# Editing a nanobody against a 5'(3')-deoxyribonucleotidase

The target, a 5'(3')-deoxyribonucleotidase from Pseudomonadota: MLTVFIDMDDVLCDYSSKIKVHKQKNPDNAFPQSVPGFFRSLEPMDGALAAVELLRKNTNVEVYILTAPSTKNPLSYTEKRLWVEDKFGYEMTHNLIICSHKGLLKGDILIDDHASGRGQEFFEGKLIQFGNEEYPNWEAVLMSLPI

The starting binder, a 126-residue nanobody: EVQLVESGGGLVQPGGSLRLSCAASGFTDDGPHVIHWVRRAPGKGEELVARIKESIGLTYYADSVKGRFTISADISKNTAYLQMNSLRVEDTAVYYCARTDVGSSSPYRISYFDHWGQGTLVTVSS

Backbone model:
């Protein structure tokens, strides 16, 4: 059984593009991610929905979403939960982990666009850094998995 | 004594078809792996053409060959195939089969491929 943790922001959902659009339209708002509806309205990253569904169908893989909240926005907790249900259905919400420290989790693989900052550097399994030279997109990630 | 052996190259007219084979032998594990087709045209560097991870049904094609080439695998024969249709003069190259085993740091980049065949020449000429 391969246990895979997948980050949300800039891995499953396009946080950075939404932030950029908000800052262009509303430059006075330094924290667009605190606006109600921000997290629930994020668009999926290219290939992310298909990738998660492919992994969920594999009986040798257990998929969890492991995401840090925006702790200054209490709605981020609820909206991340709703986003998971909107995109993957209710049953996937059982596999959602909201935690500020990714290194507390035990598993085989962590797919995250950051290598540090939220405890990723303490994760004892393999870190796949999404969006870098080695793993630029979901195709590259899926090709590299030991399944 | 692991080997990858390509076959099926040759001379073909533009618009024609060829099917390349990559027969694998000497591999003792059945673990997940990726088979790649890489080509080197005269005076050019290496280009990743297509790859397949059959264990999860995933394929990739370079933009230059999408819709014309199809990669497949027959696990029972330890053989991967590249069906090349609607061939063009610019497809002329030596075609290499390569393999990346489970746990490679980056199966995406050609420099990390673990095993290589010797190549088969495809010439597309009128």
């Amino acid at each position: 059984m391969l246990t895979v943790f997948i980050d949300m922001d800039d891995v499953l959902c396009d946080y950075s593009s939404k932030i950029k659009v908000h800052k262009q339209k509303n430059p006075d708002n330094a924290f667009p991610q605190s606006v109600p509806g921000f997290f629930r309205s994020l668009e999926p990253m290219d290939g992310a929905l298909a990738a998660v569904e492919l992994l969920r169908k594999n009986t040798n893989v257990e998929v969890y979403i492991l995401t840090a909240p925006s702790t200054k926005n209490p709605l981020s907790y609820t909206e991340k939960r709703l986003w998971v249900e909107d995109k993957f259905g209710y049953e996937m919400t059982h596999n959602l982990i909201i935690c500020s420290h990714k290194g507390l989790l035990k598993g085989d693989i962590l797919i995250d666009d950051h290598a540090s900052g939220r405890g990723q550097e303490f994760f004892e399994g393999k870190l796949i850094q999404f969006g870098n030279e080695e793993y630029p997109n979901w195709e590259a990630v899926l090709m590299s998995l030991p399944i | 004594e692991v080997q990858l052996v390509e076959s099926g190259g040759g001379l073909v007219q533009p618009g024609g078809s060829l099917r390349l084979s990559c027969a694998a032998s000497g591999f003792t594990d059945d673990g997940p792996h990726v088979i790649h087709w890489v080509r080197r045209a005269p005076g050019k560097g290496e280009e990743l053409v297509a790859r397949i991870k059959e264990s999860i049904g995933l394929t990739y094609y370079a933009d230059s060959v999408k819709g014309r080439f199809t990669i497949s695998a027959d696990i029972s024969k330890n053989t991967a195939y590249l069906q090349m249709n609607s061939l063009r003069v610019e497809d002329t190259a030596v075609y290499y089969c390569a393999r990346t085993d489970v746990g490679s740091s980056s199966p995406y980049r050609i420099s990390y491929f673990d095993h290589w065949g010797q190549g088969t020449l495809v010439t597309v000429s009128s």

The site lies mainly at the target's C-terminal end. A loop carrying E133, E134 and P136 leads into a helix presenting E139, A140, L142, M143 and S144, followed by the tail, L145 to I147. Target L54 and N58 lie alongside. The binder's CDR1 and CDR2 loops face the helix and tail, while CDR3 also reaches the acidic loop.

Numbering is sequential along each chain and follows no antibody scheme. Nothing here is measured: structures and binding outcomes alike are computed. Each round edits the working design, meaning the best so far.

## CDR2 and CDR3 around the helix

Round 1 makes L58Y in CDR2, where the leucine rests against target L142 and M143. Introduced into this binder, the edit is predicted to be about neutral for binding, so leucine stays. The tyrosine additionally reaches target L54 and hydrogen-bonds to E139, but other contacts disappear, including that of binder Y60 with target E139. Gains and losses plausibly cancel.

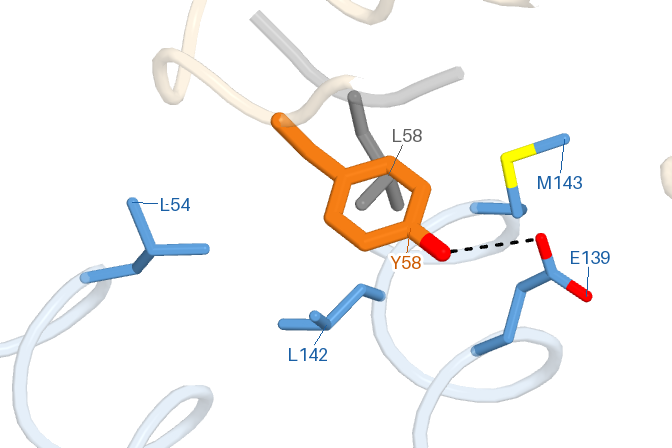
L58Y beside target L54, E139, L142 and M143, with the old side chain gray, the new one orange and target residues blue. Each close-up shows one of several predicted models, with close polar atoms joined by dashes; the discussion ignores those that don't recur across predictions.

Round 2 makes P107A/Y112S in CDR3. The proline touches target M143 and S144, and the tyrosine only grazes E134. Compared with the working design, the predicted outcome is a gain, and both edits carry forward. The alanine still meets target M143, while the serine has no lasting contact. Removing proline may relax the loop, but neither edit can be credited alone.

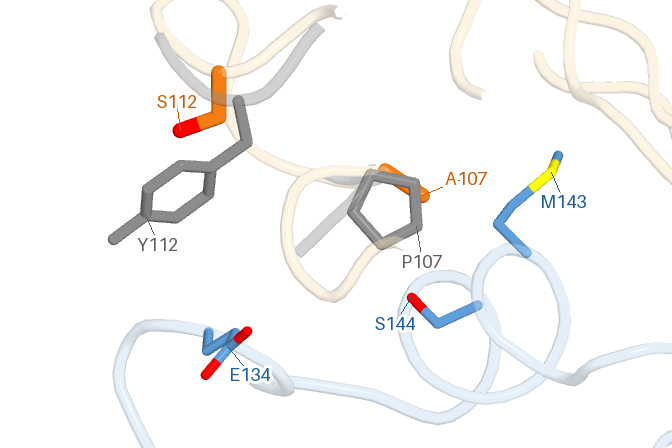
P107A/Y112S with target E134, M143 and S144.

Round 3 makes E54P at a CDR2 position with no stable target contact. The computed affinity rises, and the edit is kept. Proline makes no stable contact either, and binder K53 loses a hydrogen bond it had just been making to the backbone of target I147. The contacts do not explain the gain, though proline may stiffen CDR2 in a useful shape.

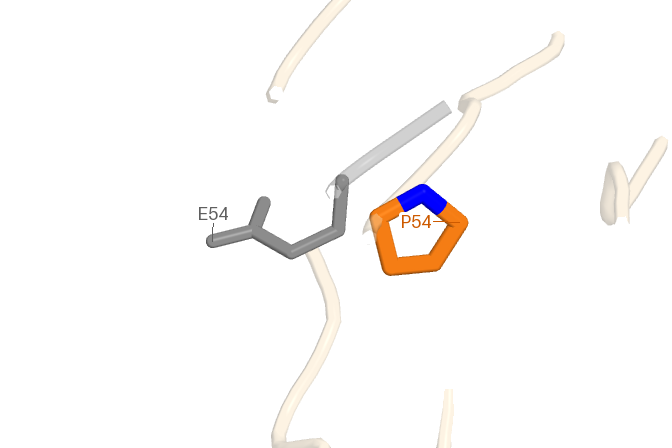
E54P, with no target residue near enough to draw.

Round 4 makes V102T/A107P in CDR3. In the working design, the valine lies against target L145 and P146, while the alanine touches M143 and hydrogen-bonds through its backbone to S144. Interaction is predicted to be disfavoured, and the pair is set aside. The threonine retains only target P146, and the restored proline touches M143 and S144 without the bond. Proline's lack of an amide hydrogen may matter, although the two effects are not separated.

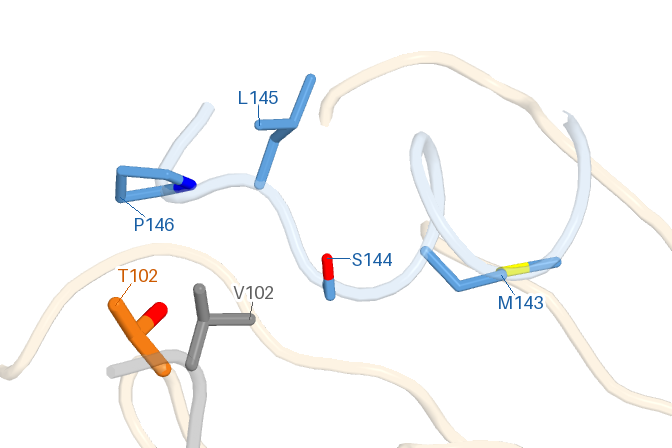
V102T beside target M143, S144, L145 and P146.

Round 5 makes Y108R, replacing a CDR3 ring that sits on target P136 and A140. This variant is one to drop, with weaker predicted binding. Arginine reaches the same residues, but neighbouring binder A107 loses its hold on target M143 and S144. A flat ring probably seats the loop on this nonpolar patch better than a flexible, charged chain.

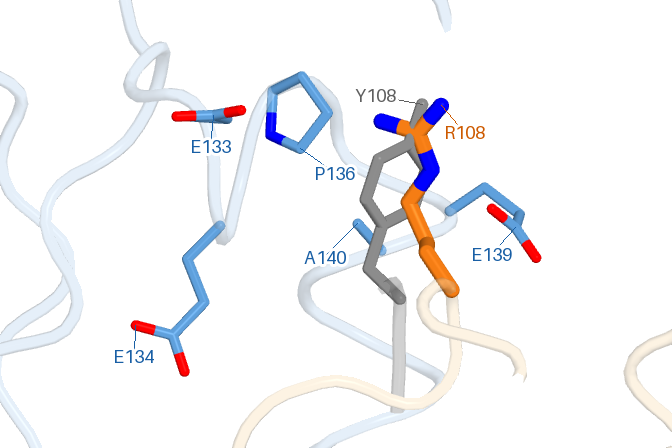
Y108R with target E133, E134, P136, E139 and A140.

## The helix end and the tail

Round 6 makes K53V in CDR2. The lysine leans on target M143 and hydrogen-bonds to the backbone of L142, M143 and L145. The edit is a large predicted setback for binding, and lysine stays. The variant cannot be placed reliably on the target. A helix's C-terminal end exposes carbonyl oxygens that suit a positive amino group, and valine's inability to cap them is the likely cost.

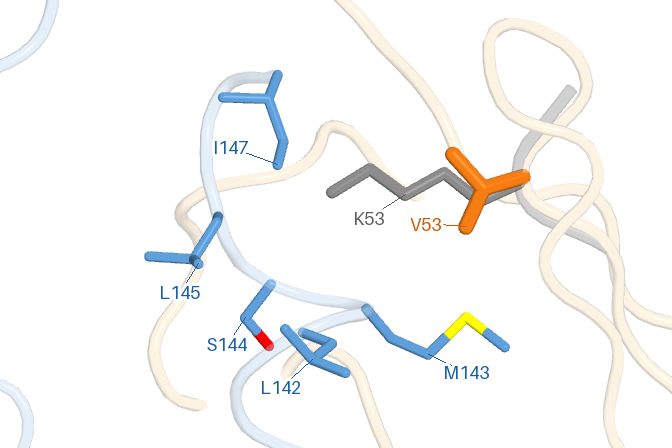
K53V laid onto the working design's pose, near target L142, M143, L145 and I147.

Round 7 makes P32L/T59N. The CDR1 proline nestles against target P146 and I147, and the CDR2 threonine brushes M143. Against the working design, the computed outcome is a heavy loss, so neither edit is kept. Leucine holds no lasting contact, and asparagine only skims target E139. Hydrogen bonds also shift: binder H33 gains one to target L145, and binder K53 trades target L142 for I147. The fit around the tail may be disturbed, but either edit could contribute.

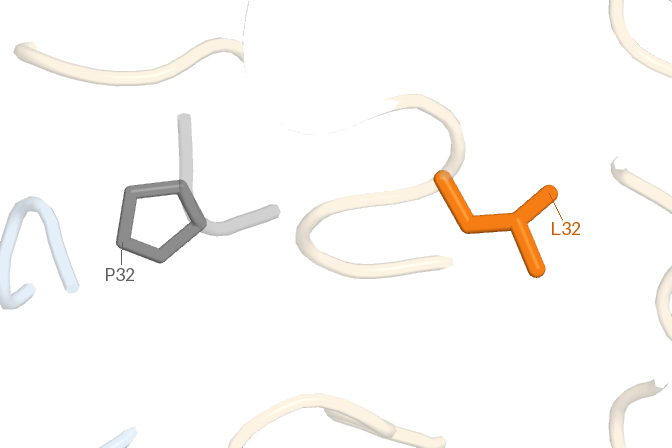
P32L, with the old binder laid onto the new pose and no target residue near enough to draw.

Round 8 makes S55D/L58H in CDR2. The serine hydrogen-bonds to the backbone of target I147, and the leucine covers L142 and M143. Predicted affinity falls sharply, and the pair is discarded. No dependable pose emerges. Aspartate might be repelled by the target's terminal carboxylate, and histidine may be too polar for the leucine's place.

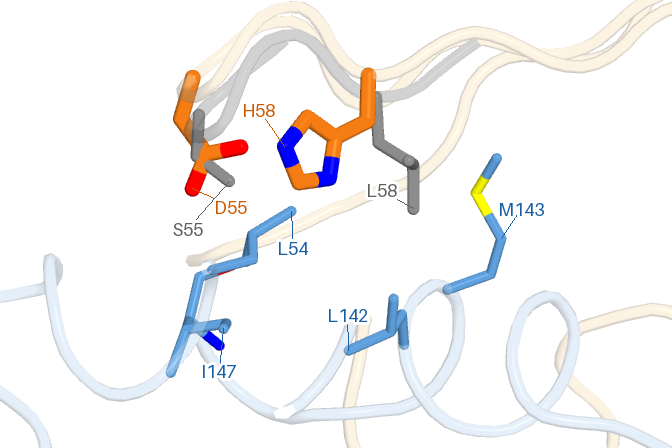
S55D/L58H laid onto the working design's pose, with target L54, L142, M143 and I147.

Round 9 makes K53I, again replacing the lysine that bonds to the end of the target helix. Interaction is expected to be strongly disfavoured, and the edit is rejected. The modelled placement is uncertain. Isoleucine offers more nonpolar surface than valine, but that apparently cannot replace the amino group.

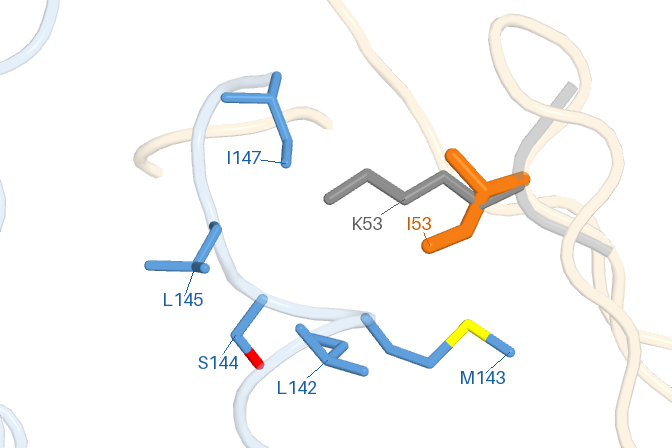
K53I laid onto the working design's pose, near target L142, M143, L145 and I147.

## The acidic loop and the helix face

Round 10 makes S106K in CDR3, where the serine touches target E134. The variant is predicted to bind less well and is dropped. Lysine only grazes that glutamate, and binder A107 loses its backbone bond to target S144. Opposite charges do not guarantee a salt bridge, and this flexible side chain may prefer solvent.

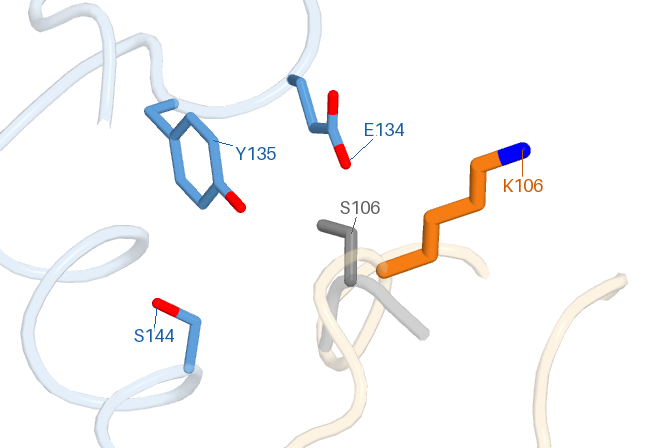
S106K beside target E134, Y135 and S144.

Round 11 makes S55A/Y108L. The serine bonds to the backbone of target I147, and the tyrosine covers P136 and A140. In this binder, the pair is a major predicted setback and is not retained. Alanine loses the bond, leucine meets target A140 and M143 but misses P136, and binder S106 and A107 lose their contacts. Both ends of the interface seem to loosen, in unknown proportions.

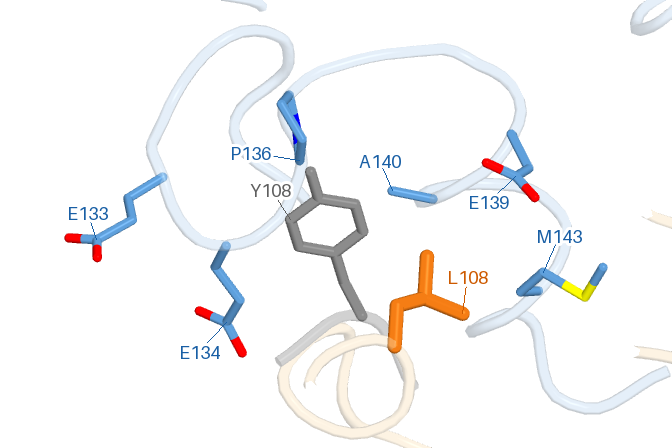
Y108L with target E134, P136, A140 and M143.

Round 12 makes R51H/K53G in CDR2. The arginine forms a salt bridge with target E139, the lysine caps the helix, and both touch target M143. Relative to the working design, the modelled outcome is a large loss, and both originals stay. There is no trustworthy pose to inspect. Histidine is shorter than arginine and mostly neutral, and glycine has no side chain, so both polar attachments are probably lost.

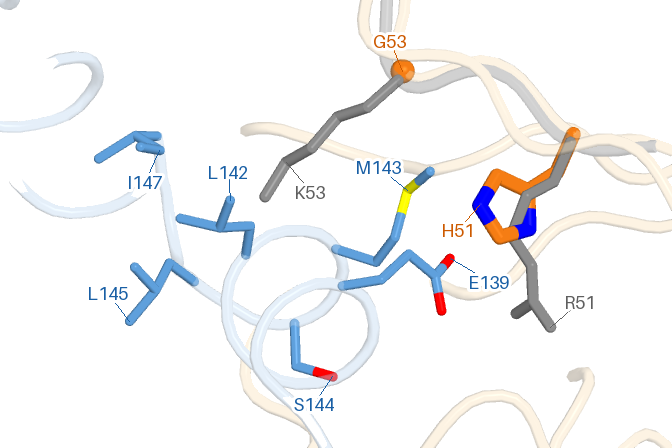
R51H/K53G laid onto the working design's pose, with target E139, L142, M143 and L145.

Round 13 makes L58M/A107M. The leucine contacts target L142 and M143, while the alanine touches M143 and bonds to S144. Computed affinity falls steeply, and the pair is left behind. Both methionines reach target M143, and binder M58 adds target E139. However, the bond to target S144 disappears, as does the contact of binder S106 with target E134. Extra bulk may displace CDR3, although neither edit is tested alone.

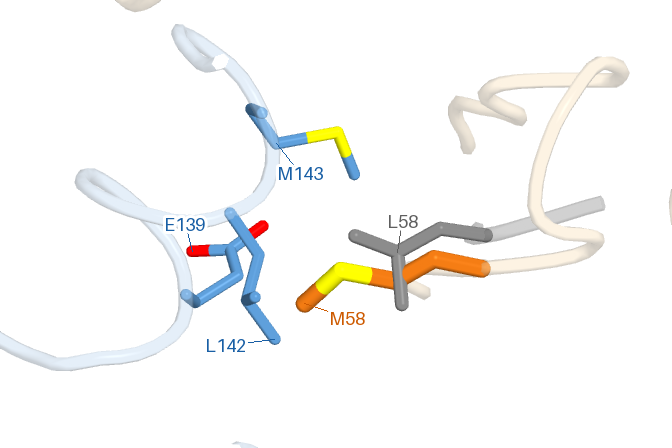
L58M beside target E139, L142 and M143.

Round 14 makes K53W, putting a large ring where lysine bonds to the backbone of target L142, M143 and L145. Interaction is predicted to be heavily disfavoured, so lysine remains. The complex has no convincing arrangement. Tryptophan can donate a hydrogen bond, but its rigid, uncharged ring probably cannot serve this cluster of carbonyls.

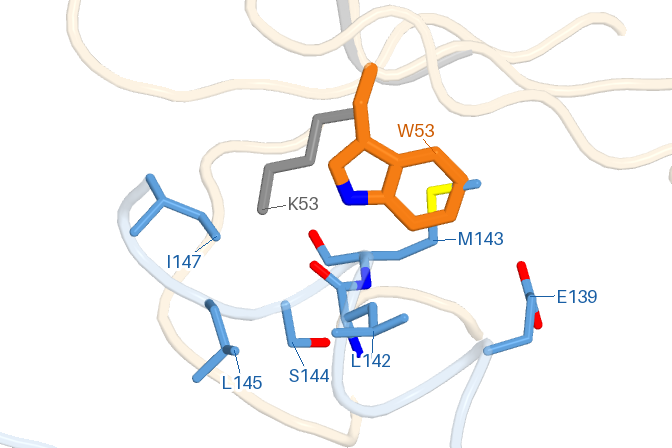
K53W laid onto the working design's pose, near target E139, L142, M143 and L145.

## The two flanks of the site

Round 15 makes V102T/S106F in CDR3. The valine touches target L145 and P146, and the serine touches E134. This variant is a keeper, predicted to bind better, and both edits carry forward. Threonine has no lasting contact, while phenylalanine lies across target E133 and E134. Binder Y108 gains a hydrogen bond to the backbone of target E133 and a contact with M143, and binder K53 regains its bond to target I147. In exchange, binder L58 and A107 leave target M143, and the alanine's bond to target S144 goes. The new ring may settle CDR3 against the glutamates' nonpolar stems, though the gain belongs to the pair.

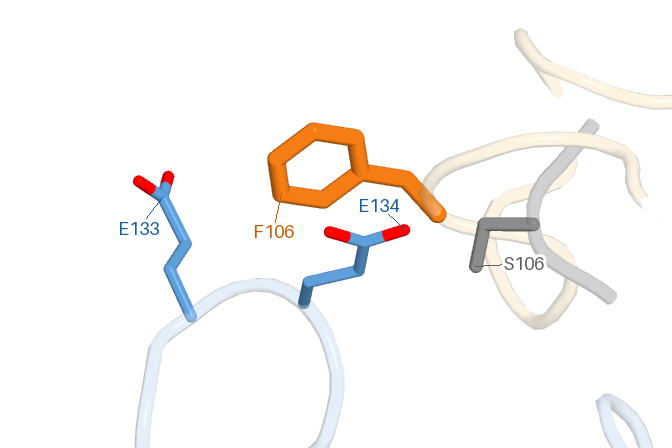
S106F beside target E133 and E134, with the old binder laid onto the new pose.

Round 16 makes I56D/L58G in CDR2. The isoleucine sits against target L54 and I147, and the leucine against L142. The pair is a severe predicted setback for binding and is discarded. No reliable placement is found. Adding a charge while removing a neighbouring side chain probably leaves this hydrophobic patch without a partner.

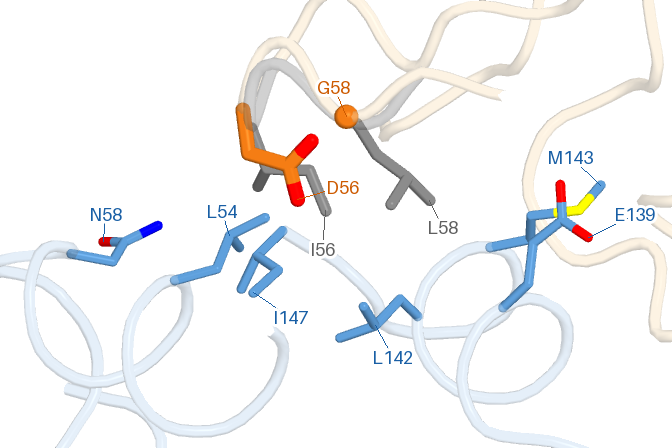
I56D/L58G laid onto the working design's pose, with target L54, L142, M143 and I147.

Round 17 makes P32V/I56T. The proline meets target P146 and I147, and the isoleucine meets L54 and I147. Set against the working design, the predicted outcome is a large loss, and neither edit stays. The pose is too uncertain to read contacts from. Both original residues touch the target's last isoleucine, so changing their shape and polarity together may release the tail.

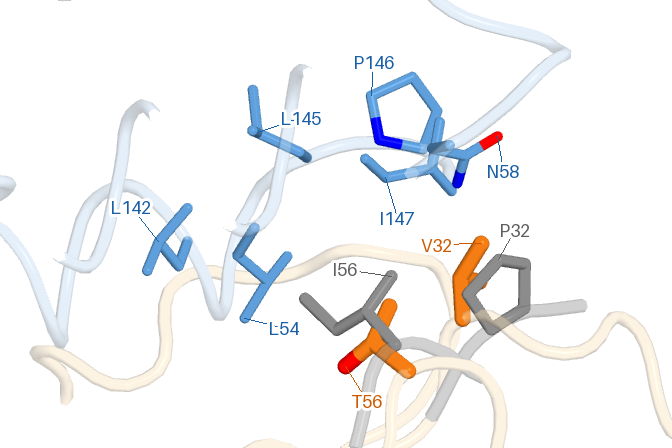
P32V/I56T laid onto the working design's pose, with target L54, P146 and I147.

Round 18 makes L58Y/R109G. The leucine touches target L142, while the CDR3 arginine lies along target E133 and forms a salt bridge with it. Predicted affinity falls a long way, and the pair is rejected. Tyrosine repeats its contacts from round 1, but glycine holds nothing. Binder F106 moves from the glutamates to target M143, and binder Y108 loses its bond to target E133. Since L58Y alone is about neutral, R109G is the likelier cause, though that comparison uses an earlier design.

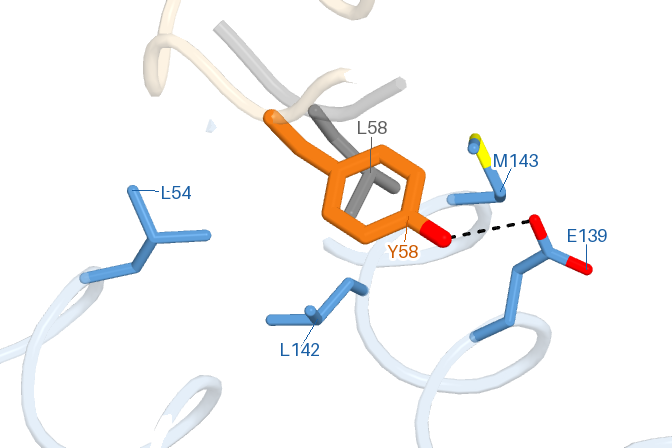
L58Y with target L54, E139, L142 and M143.

## The whole interface

The best design carries E54P/V102T/S106F/P107A/Y112S. It is predicted to bind far better than the start, and its interface is modelled with confidence.

Its sequence: EVQLVESGGGLVQPGGSLRLSCAASGFTDDGPHVIHWVRRAPGKGEELVARIKPSIGLTYYADSVKGRFTISADISKNTAYLQMNSLRVEDTAVYYCARTDTGSSFAYRISSFDHWGQGTLVTVSS

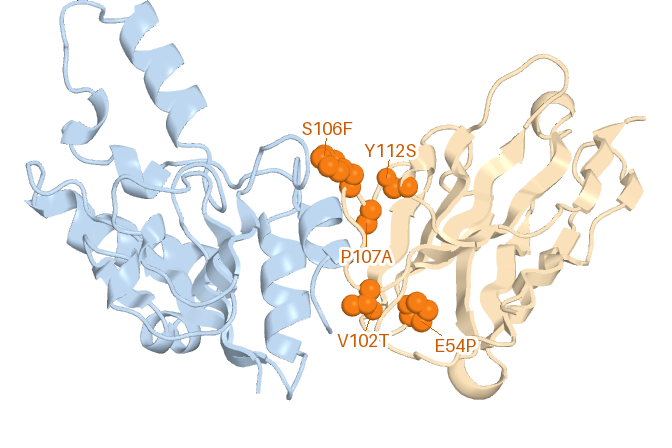
The final complex, with the target pale blue, the binder pale orange and side chains that differ from the start as orange spheres.

At the target helix, the predictions favour lysine at binder position 53, bonding to the exposed backbone where helix turns into tail. This is the clearest preference, since valine, isoleucine and tryptophan each cause a large predicted loss alone. Nearby, binder R51 pairs with target E139, supported by the untested binder residues Y60 on target E139 and V34 on target M143.

Around the tail and its hydrophobic patch, they favour nonpolar binder residues P32, I56 and L58, with a small hydrogen-bonding serine at 55. Tyrosine is tolerated at 58 in the starting design. At the acidic loop, they favour aromatic rings at binder 106 and 108, and arginine at 109 to pair with target E133. Most of these preferences rest on paired edits and are less certain. Proline at binder 54 is also favoured, despite making no stable contact.

The predictions argue against stripping the binder's basic anchors, placing polar groups on the hydrophobic patch, and adding positive charge at binder 106 or 108 merely because the target is acidic nearby.